Interviewer: What surface of the target, a bacterial sulfur reductase, does this nanobody cover?
The target sequence: MPATTVYSVRVSIMSSPATEAGMYAEAWRFIAMALAEPAADSTELISEQPYQPEWLTPALGELATVALDAWQGEHTRLFTFPAVCPPFASPFLEDGMLDGYRAGELERFYGQFDLAIQGLPADYLGTMAEFIGFFLEKDDTSAAADFYREYLADWLDRFCDCLEGHAEFTFYRELAGEIRRQARGLRP
The starting nanobody: QVQLQESGGGLVQAGGSLRLSCAASGTTLSLSVTGWYRQAPGKEREFVATILSNGKLFYADSVKGRFTISRDNAKNTVYLQMNSLKPEDTAVYYCAVINRRETSTQYWGQGTQVTVSS

Modelled complex:
């Protein structure tokens, strides 16, 4: 059962990583940031996040001097229609990309928490990662696990397999492993 | 017109040290990302170290603890201090620079040879 607690989608929150749940929250926020379209300051912003997985140092170092349009080109190839690895639930579900029932459930659920989702489908992984981060920040691990089971568990591993198999930058291949590791933390 | 001049390469015995320099003109390194890369014969170019405009430092696992990247803003120069050198560090070392706020273009130096004898 999805939790009904609050809220707005937030980008790049400065939070305390002192608790274990707080560090897991920061990991999911890192995932959301890592999926976003790269901009001129993206390397610096990623390097400044409280969560710094061990693989990040060499991967970000390699990426940091790549031309921005080359990085943006890979991001577009992977994630933007016609995406190689669409970061959405719909394309991975048996009944297709237009599961309007599930998307409508998410939109209504987000609306109960005052989320604004401009220009993105409700089943976008980045938004879901932010939402999991929100629950974990509040120490509501039960709500995070329920949300994962209801909305992510059926397809997330296939997305990670796709990303690992098709990404040309180490950063995105390692990101697939990171998503998989963090998702394991939400399984019973 | 960005120009990068690497220097400081040479021949050194295993266990020795070298300091590479990358002096830049036509761009401000304190506003840029600067990296060192290396390429051994018959191998692909590989990442060594990066310093971001915000001063954060990144190293490849193979050089961590032995190499140090630094920047001198007054001289507009980035350095790679290489200690405890091994024959496996033998390569041409390149600096690369990008300032994504001004351009998407990545600039490379011509490289400097480092040879580590056993």
């Amino acid at each position: 059962m999805p939790a009904t607690t609050v809220y707005s989608v937030r980008v790049s929150i400065m939070s305390s990583p002192a608790t274990e749940a707080g560090m897991y929250a920061e990991a999911w926020r890192f995932i959301a940031m890592a999926l976003a379209e790269p901009a001129a300051d993206s390397t610096e912003l990623i390097s400044e996040q409280p969560y710094q997985p061990e693989w990040l140092t060499p991967a970000l170092g390699e990426l940091a001097t790549v031309a921005l349009d080359a990085w943006q080109g890979e991001h577009t190839r992977l994630f933007t229609f016609p995406a190689v690895c669409p970061p959405f639930a719909s394309p991975f579900l048996e009944d297709g990309m237009l599961d309007g029932y599930r998307a409508g459930e998410l939109e209504r659920f987000y609306g109960q928490f005052d989320l604004a989702i401009q220009g993105l489908p409700a089943d976008y992984l980045g938004t879901m990662a932010e939402f999991i981060g929100f629950f974990l920040e509040k120490d509501d691990t039960s709500a995070a696990a329920d949300f994962y089971r209801e909305y992510l568990a059926d397809w997330l591993d296939r997305f990670c397999d796709c990303l690992e198999g098709h990404a040309e930058f180490t950063f995105y291949r390692e990101l697939a492993g990171e998503i998989r590791r963090q998702a394991r933390g939400l399984r019973p | 017109q960005v120009q990068l001049q690497e220097s400081g390469g040479g021949l050194v015995q295993a266990g020795g040290s070298l300091r590479l320099s990358c002096a830049a003109s036509g761009t401000t390194l304190s506003l840029s990302v600067t990296g060192w890369y290396r390429q051994a014969p018959g191998k692909e170019r590989e990442f060594v170290a990066t310093i971001l405009s915000n001063g954060k430092l990144f190293y490849a696992d193979s050089v961590k603890g032995r190499f140090t990247i630094s920047r001198d803003n007054a001289k507009n120069t980035v350095y790679l201090q290489m200690n405890s050198l091994k024959p496996e560090d033998t390569a041409v070392y390149y600096c690369a620079v990008i300032n994504r706020r001004e351009t998407s273009t990545q600039y490379w130096g011509q490289g400097t040879q480092v040879t580590v004898s056993s």

Designer: It covers a mostly helical patch where acidic side chains lie among small and hydrophobic ones. All structures and binding effects here are computed, not measured, and may be mistaken. Numbering runs sequentially along each chain, without an antibody scheme.

Interviewer: True or false: with S104D, the binder is predicted to bind less well than the starting design.

Designer: False; it is predicted to bind better, and S104D is kept. In CDR3, Ser104 rests against target Asp69. Aspartate instead lies against target Ala67 and Leu68 and hydrogen-bonds to the backbone of Leu68 and Asp69, while binder Gln106 gains a bond to target Thr65. These gains seem to outweigh the nearby like charge of Asp69.

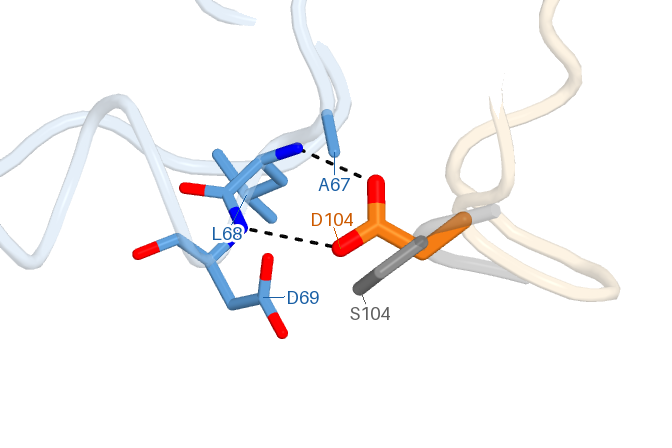
S104D beside target Ala67, Leu68 and Asp69, with the old side chain gray, the new one orange and target residues blue. Throughout, dashed lines are the polar contacts of just the one model drawn; the text goes by what most predictions agree on, which may be fewer bonds.

Interviewer: What is the net effect of adding L52P and F58V?

Designer: A large predicted loss, so both are dropped. In CDR2, Leu52 touches target Thr43 and Glu44, and Phe58 covers target Ser47, Thr57 and Leu60. The variant has no reliable docking. Proline may distort the loop, or valine may fall short.

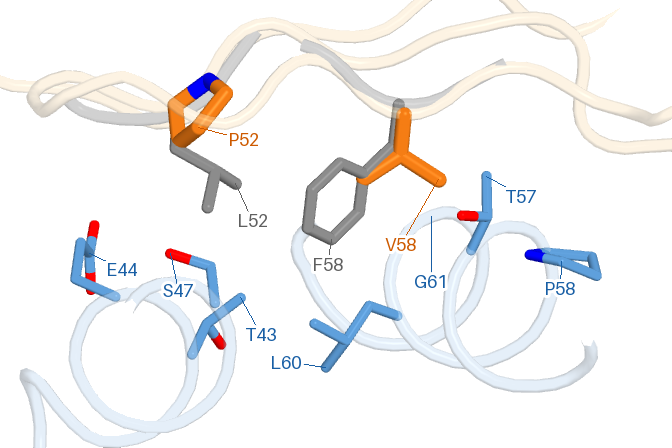
L52P and F58V overlaid on the earlier pose, near target Thr43, Glu44, Thr57 and Leu60.

Interviewer: Is the variant with T34A, S53K and R100E going to bind worse?

Designer: Yes, far worse in prediction, with no convincing placement. Binder Thr34 only grazes target Thr65, and binder Ser53 bonds to target Glu44. Arg100 in CDR3 lies against target Ala40, Leu68 and Trp71, hydrogen-bonding to Thr43 and the backbone of Leu63, Ala64 and Val66. Glutamate cannot donate such bonds, making R100E the likeliest cause, though it is not isolated.

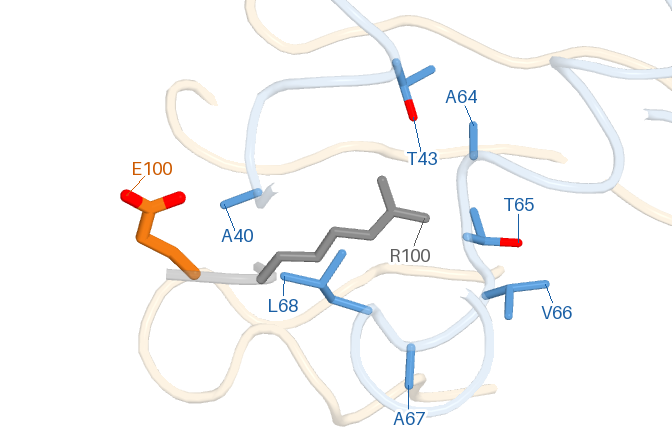
R100E overlaid on the earlier pose, near target Thr43, Ala64 and Val66.

Interviewer: Could you say whether V33A with F58L is favourable?

Designer: Yes, strongly favourable as modelled, and this becomes the best design so far. In CDR1, alanine keeps valine's contact with target Ala64. Binder Leu58 still meets target Thr57 and Leu60 but trades Ser47 for Gly61. Binder Tyr37 gains a bond to the target's Glu62 backbone and binder Thr50 settles against Gly61, although Gln106 loses its added bond. Smaller side chains may allow closer seating, but neither substitution can claim the credit alone.

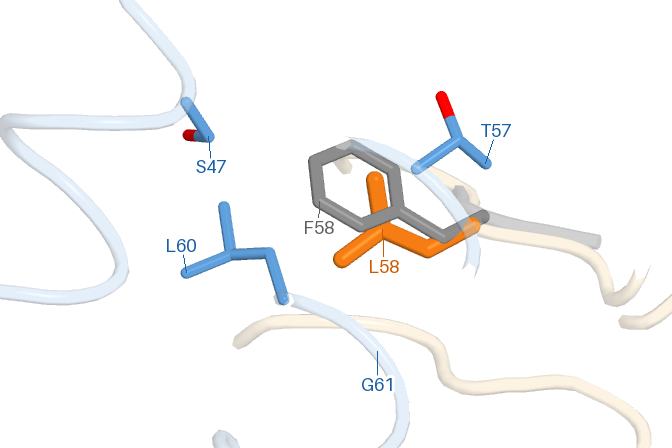
F58L beside target Ser47, Thr57, Leu60 and Gly61.

Interviewer: Would swapping the best design so far for the E102L variant improve our hit?

Designer: No, it is a large predicted setback. Glu102 in CDR3 has no steady target contact, yet the leucine variant cannot be placed with confidence. The contacts do not explain this.

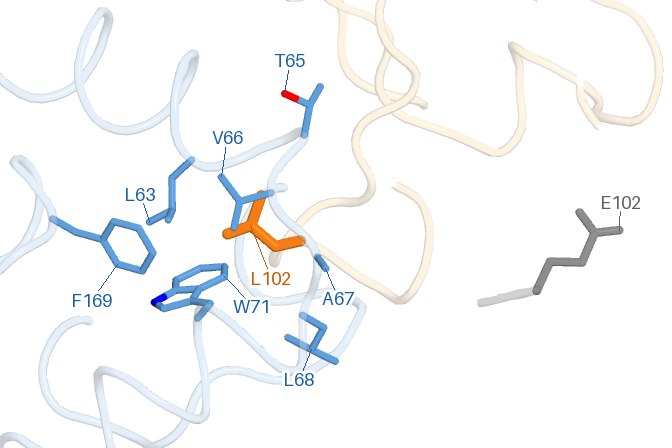
E102L overlaid on the earlier pose, with target Val66, Ala67 and Leu68.

Interviewer: Predict the direction in which L52F shifts affinity.

Designer: Downward; predicted affinity drops sharply. Binder Leu52 sits against target Thr43, and with phenylalanine no dependable pose emerges. The ring may be too bulky for a spot that suits leucine's shape.

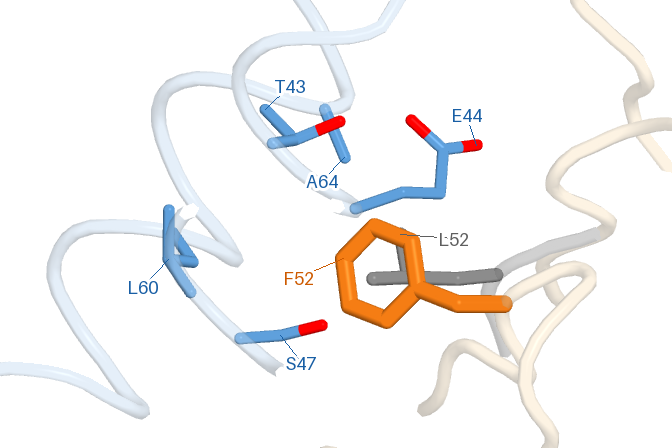
L52F beside target Thr43, Glu44 and Ser47.

Interviewer: True or false: with R100K, predicted binding falls below that of the best design so far.

Designer: True, it is expected to bind less well, so arginine stays. Lysine keeps the contacts with target Ala40, Leu68 and Trp71 and the backbone bonds to Ala64 and Val66, but loses the bonds to Thr43 and the Leu63 backbone. Binder Arg101 picks up a contact with target Asp41. Charge alone seems insufficient: arginine's broad guanidinium group can reach more acceptors than lysine's amine.

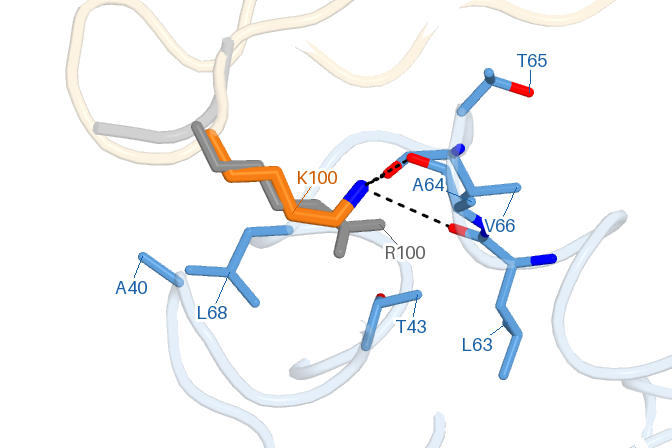
R100K beside target Thr43, Leu63, Ala64 and Val66.

Interviewer: What is the net effect of T50R with D104G?

Designer: A large net loss in computed binding, without a trustworthy pose. Binder Thr50 hugs target Gly61 and bonds to its backbone, probably leaving little room for arginine. Glycine removes the binder's Asp104 side chain, which sits by the target's Leu68 and Asp69 backbone. Either could be responsible.

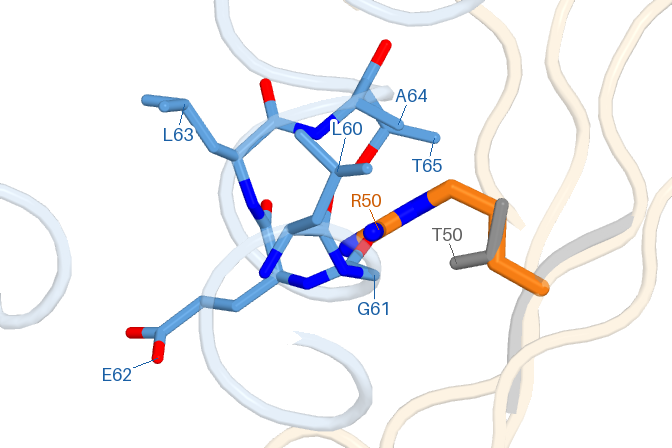
T50R overlaid on the earlier pose, near target Gly61, Glu62 and Ala64.

Interviewer: Is the variant with N54S and I98V going to bind worse?

Designer: Yes, it is predicted to be worse and is set aside. In CDR2, Asn54 touches target Glu44 and bonds to Ser47 and Glu48, whereas serine bonds only to Glu44. In CDR3, valine keeps isoleucine's contact with target Thr65 but loses Ala67. A new bond from binder Lys56 to the target's Ser47 backbone apparently fails to compensate.

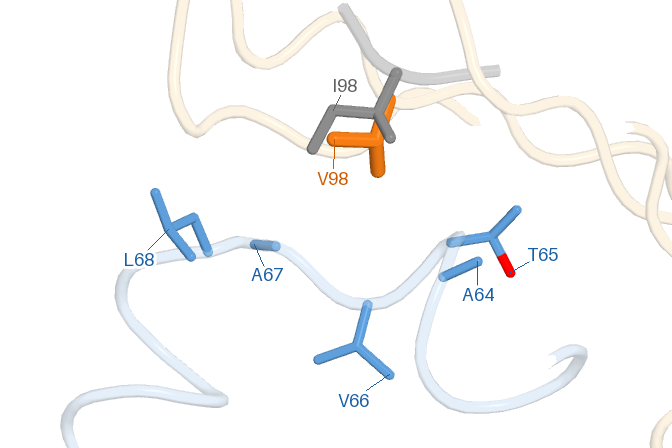
I98V beside target Thr65 and Ala67.

Interviewer: Is D104W a favourable change?

Designer: No, the prediction is strongly unfavourable, and the binder finds no clear position. Its Asp104 fits where a target helix begins at Leu68 and Asp69, a place where backbone NH groups typically welcome a small acceptor. Tryptophan presumably offers the wrong size and chemistry.

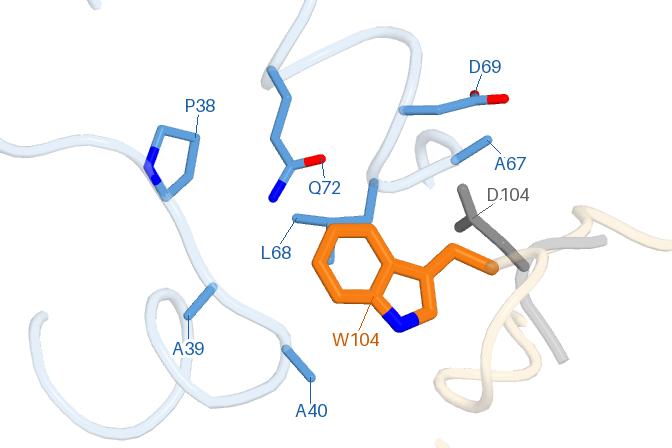
D104W overlaid on the earlier pose, near target Ala67, Leu68 and Asp69.

Interviewer: Would moving to S53I with R101G improve our hit?

Designer: No, it is a major modelled setback, with the docking left uncertain. Isoleucine cannot make the bond from binder Ser53 to target Glu44. Binder Arg101 only brushes target Ala40 and Asp41, but glycine might loosen CDR3 next to Arg100. The effects cannot be separated.

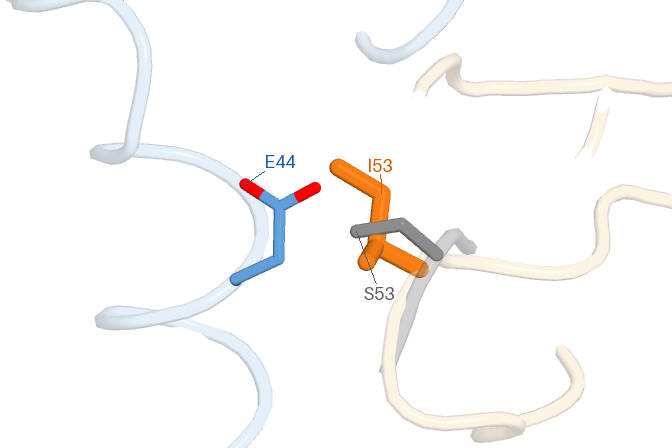
S53I overlaid on the earlier pose, near target Glu44.

Interviewer: Predict how S53R, L57T and I98V together shift affinity.

Designer: Upward; predicted affinity rises, and all three carry forward. Binder Arg53 gives up serine's bond and only skims target Glu44, though its charge may suit this acidic area. Binder position 57 has no steady contact before or after. Binder Val98 touches target Val66 as well as Thr65 and Ala67, while Arg100 and Arg101 gain contacts with target Ala64 and Ala40, respectively. Which substitution helps is unclear.

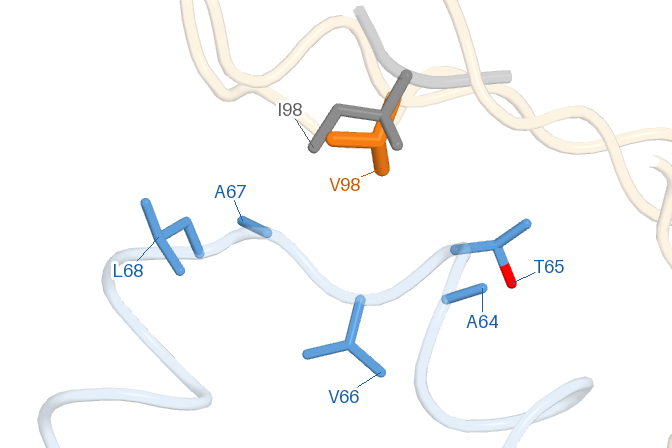
I98V beside target Thr65, Val66 and Ala67.

Interviewer: True or false: with Y59W, R101I and Q106H, the binder no longer binds as well.

Designer: False; it is predicted to bind about as well, and the best design so far stands. Binder Trp59 rests on target Thr57, which tyrosine only grazed, and His106 preserves glutamine's bond to the target's Thr65 backbone. Binder Ile101 largely lets go of target Ala40. Elsewhere, Arg53 forms a salt bridge with target Glu44 and Asp104 loses target Ala67. Gains and losses may cancel.

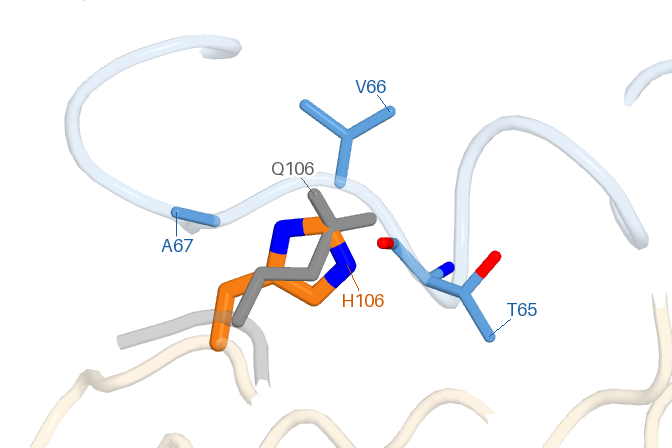
Q106H beside target Thr65, Val66 and Ala67.

Interviewer: What is the net effect of G35V?

Designer: A large predicted loss. Binder Gly35 scarcely reaches target Thr65, whereas valine presses against it. Binder Tyr37 loses its bond to the target's Glu62 backbone, and Thr50 and Val98 lose packing against target Gly61 and Ala67, respectively. Binder Leu52 gains target Glu44 and Arg101 forms a salt bridge with target Asp41, but the added bulk probably wedges the central interface apart.

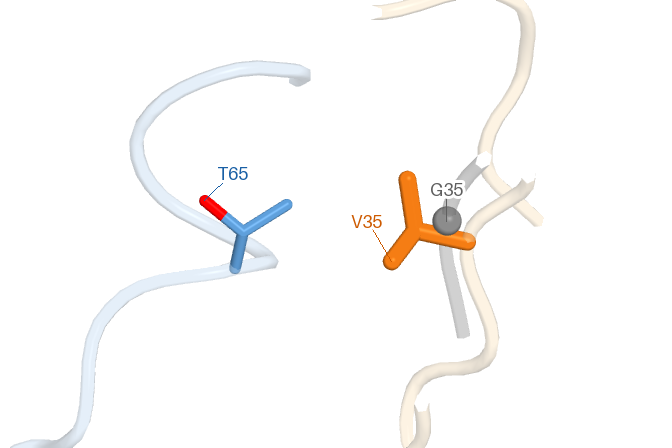
G35V beside target Thr65.

Interviewer: Is the V98I variant going to bind worse?

Designer: No, about equally in prediction, so valine stays. Isoleucine keeps target Thr65 and Ala67 while losing Val66. This reversal suggests that the accompanying substitutions mattered more in both variants containing I98V.

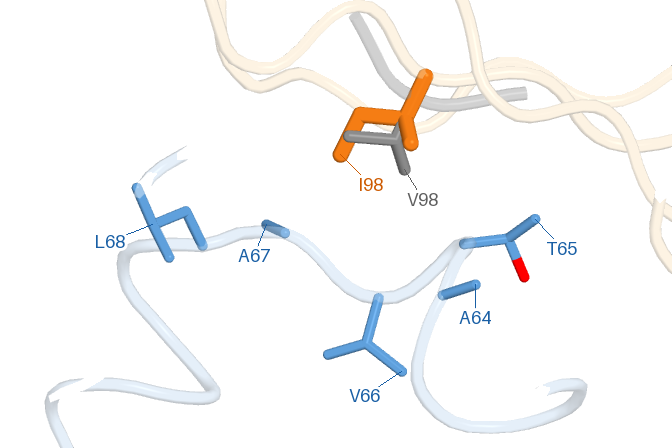
V98I beside target Thr65, Val66 and Ala67.

Interviewer: Could you say whether Y59N is favourable?

Designer: It is computed to be neutral and is not adopted. Tyrosine and asparagine alike hardly reach target Thr57 and Pro58, so this CDR2 side chain probably contributes little.

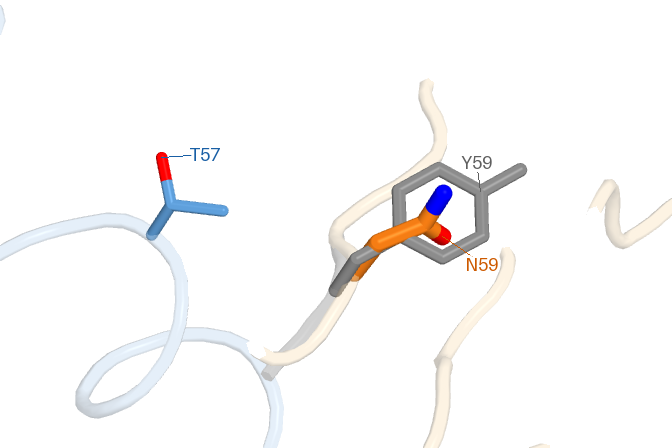
Y59N beside target Thr57.

Interviewer: Would switching to R100F, R101M and D104L improve our hit?

Designer: No, it is a severe predicted setback, with no credible pose. These hydrophobic side chains cannot reproduce the bonds from binder Arg100 and Asp104 to the target backbone, and Arg101's contact with target Ala40 may also suffer. Losing those polar anchors is a plausible cause.

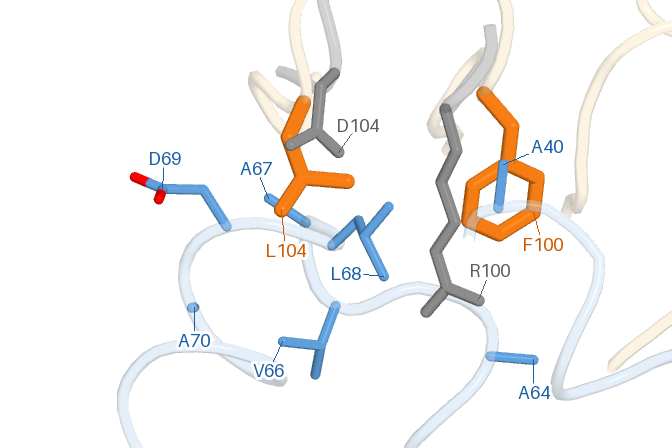
R100F and D104L overlaid on the earlier pose, near target Ala64, Val66, Leu68 and Asp69.

Interviewer: Which design is best overall?

Designer: The one carrying V33A, S53R, L57T, F58L, I98V and S104D. It is predicted to bind far better than the start, with a confidently modelled interface.
Its sequence: QVQLQESGGGLVQAGGSLRLSCAASGTTLSLSATGWYRQAPGKEREFVATILRNGKTLYADSVKGRFTISRDNAKNTVYLQMNSLKPEDTAVYYCAVVNRRETDTQYWGQGTQVTVSS

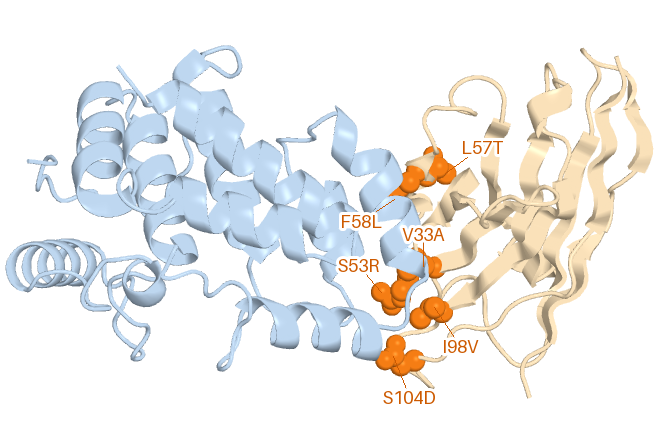
The final complex, with the target pale blue, the binder pale orange and side chains that differ from the start as orange spheres.

Interviewer: What does this target want from a binder?

Designer: The predictions favour CDR3 side chains that hydrogen-bond to its backbone: arginine at 100, where even lysine falls short, and aspartate at 104. Either valine or isoleucine at 98 covers target Thr65 and Ala67.

Along the target helix around Gly61, the modelled interface rests on binder Tyr37, Phe47 and Thr50, with Ala33 and Leu58 favoured as a pair and Gly35 leaving room for target Thr65. On the other helix, binder Leu52 meets target Thr43, while binder Asn54 and Lys56 supply hydrogen bonds around target Ser47. Binder position 59 appears tolerant.

The predictions argue against added bulk at binder positions 35, 52 and 104, and against leucine in place of Glu102, despite its lack of steady contact. They favour a close fit from modest side chains, with the polar anchors intact.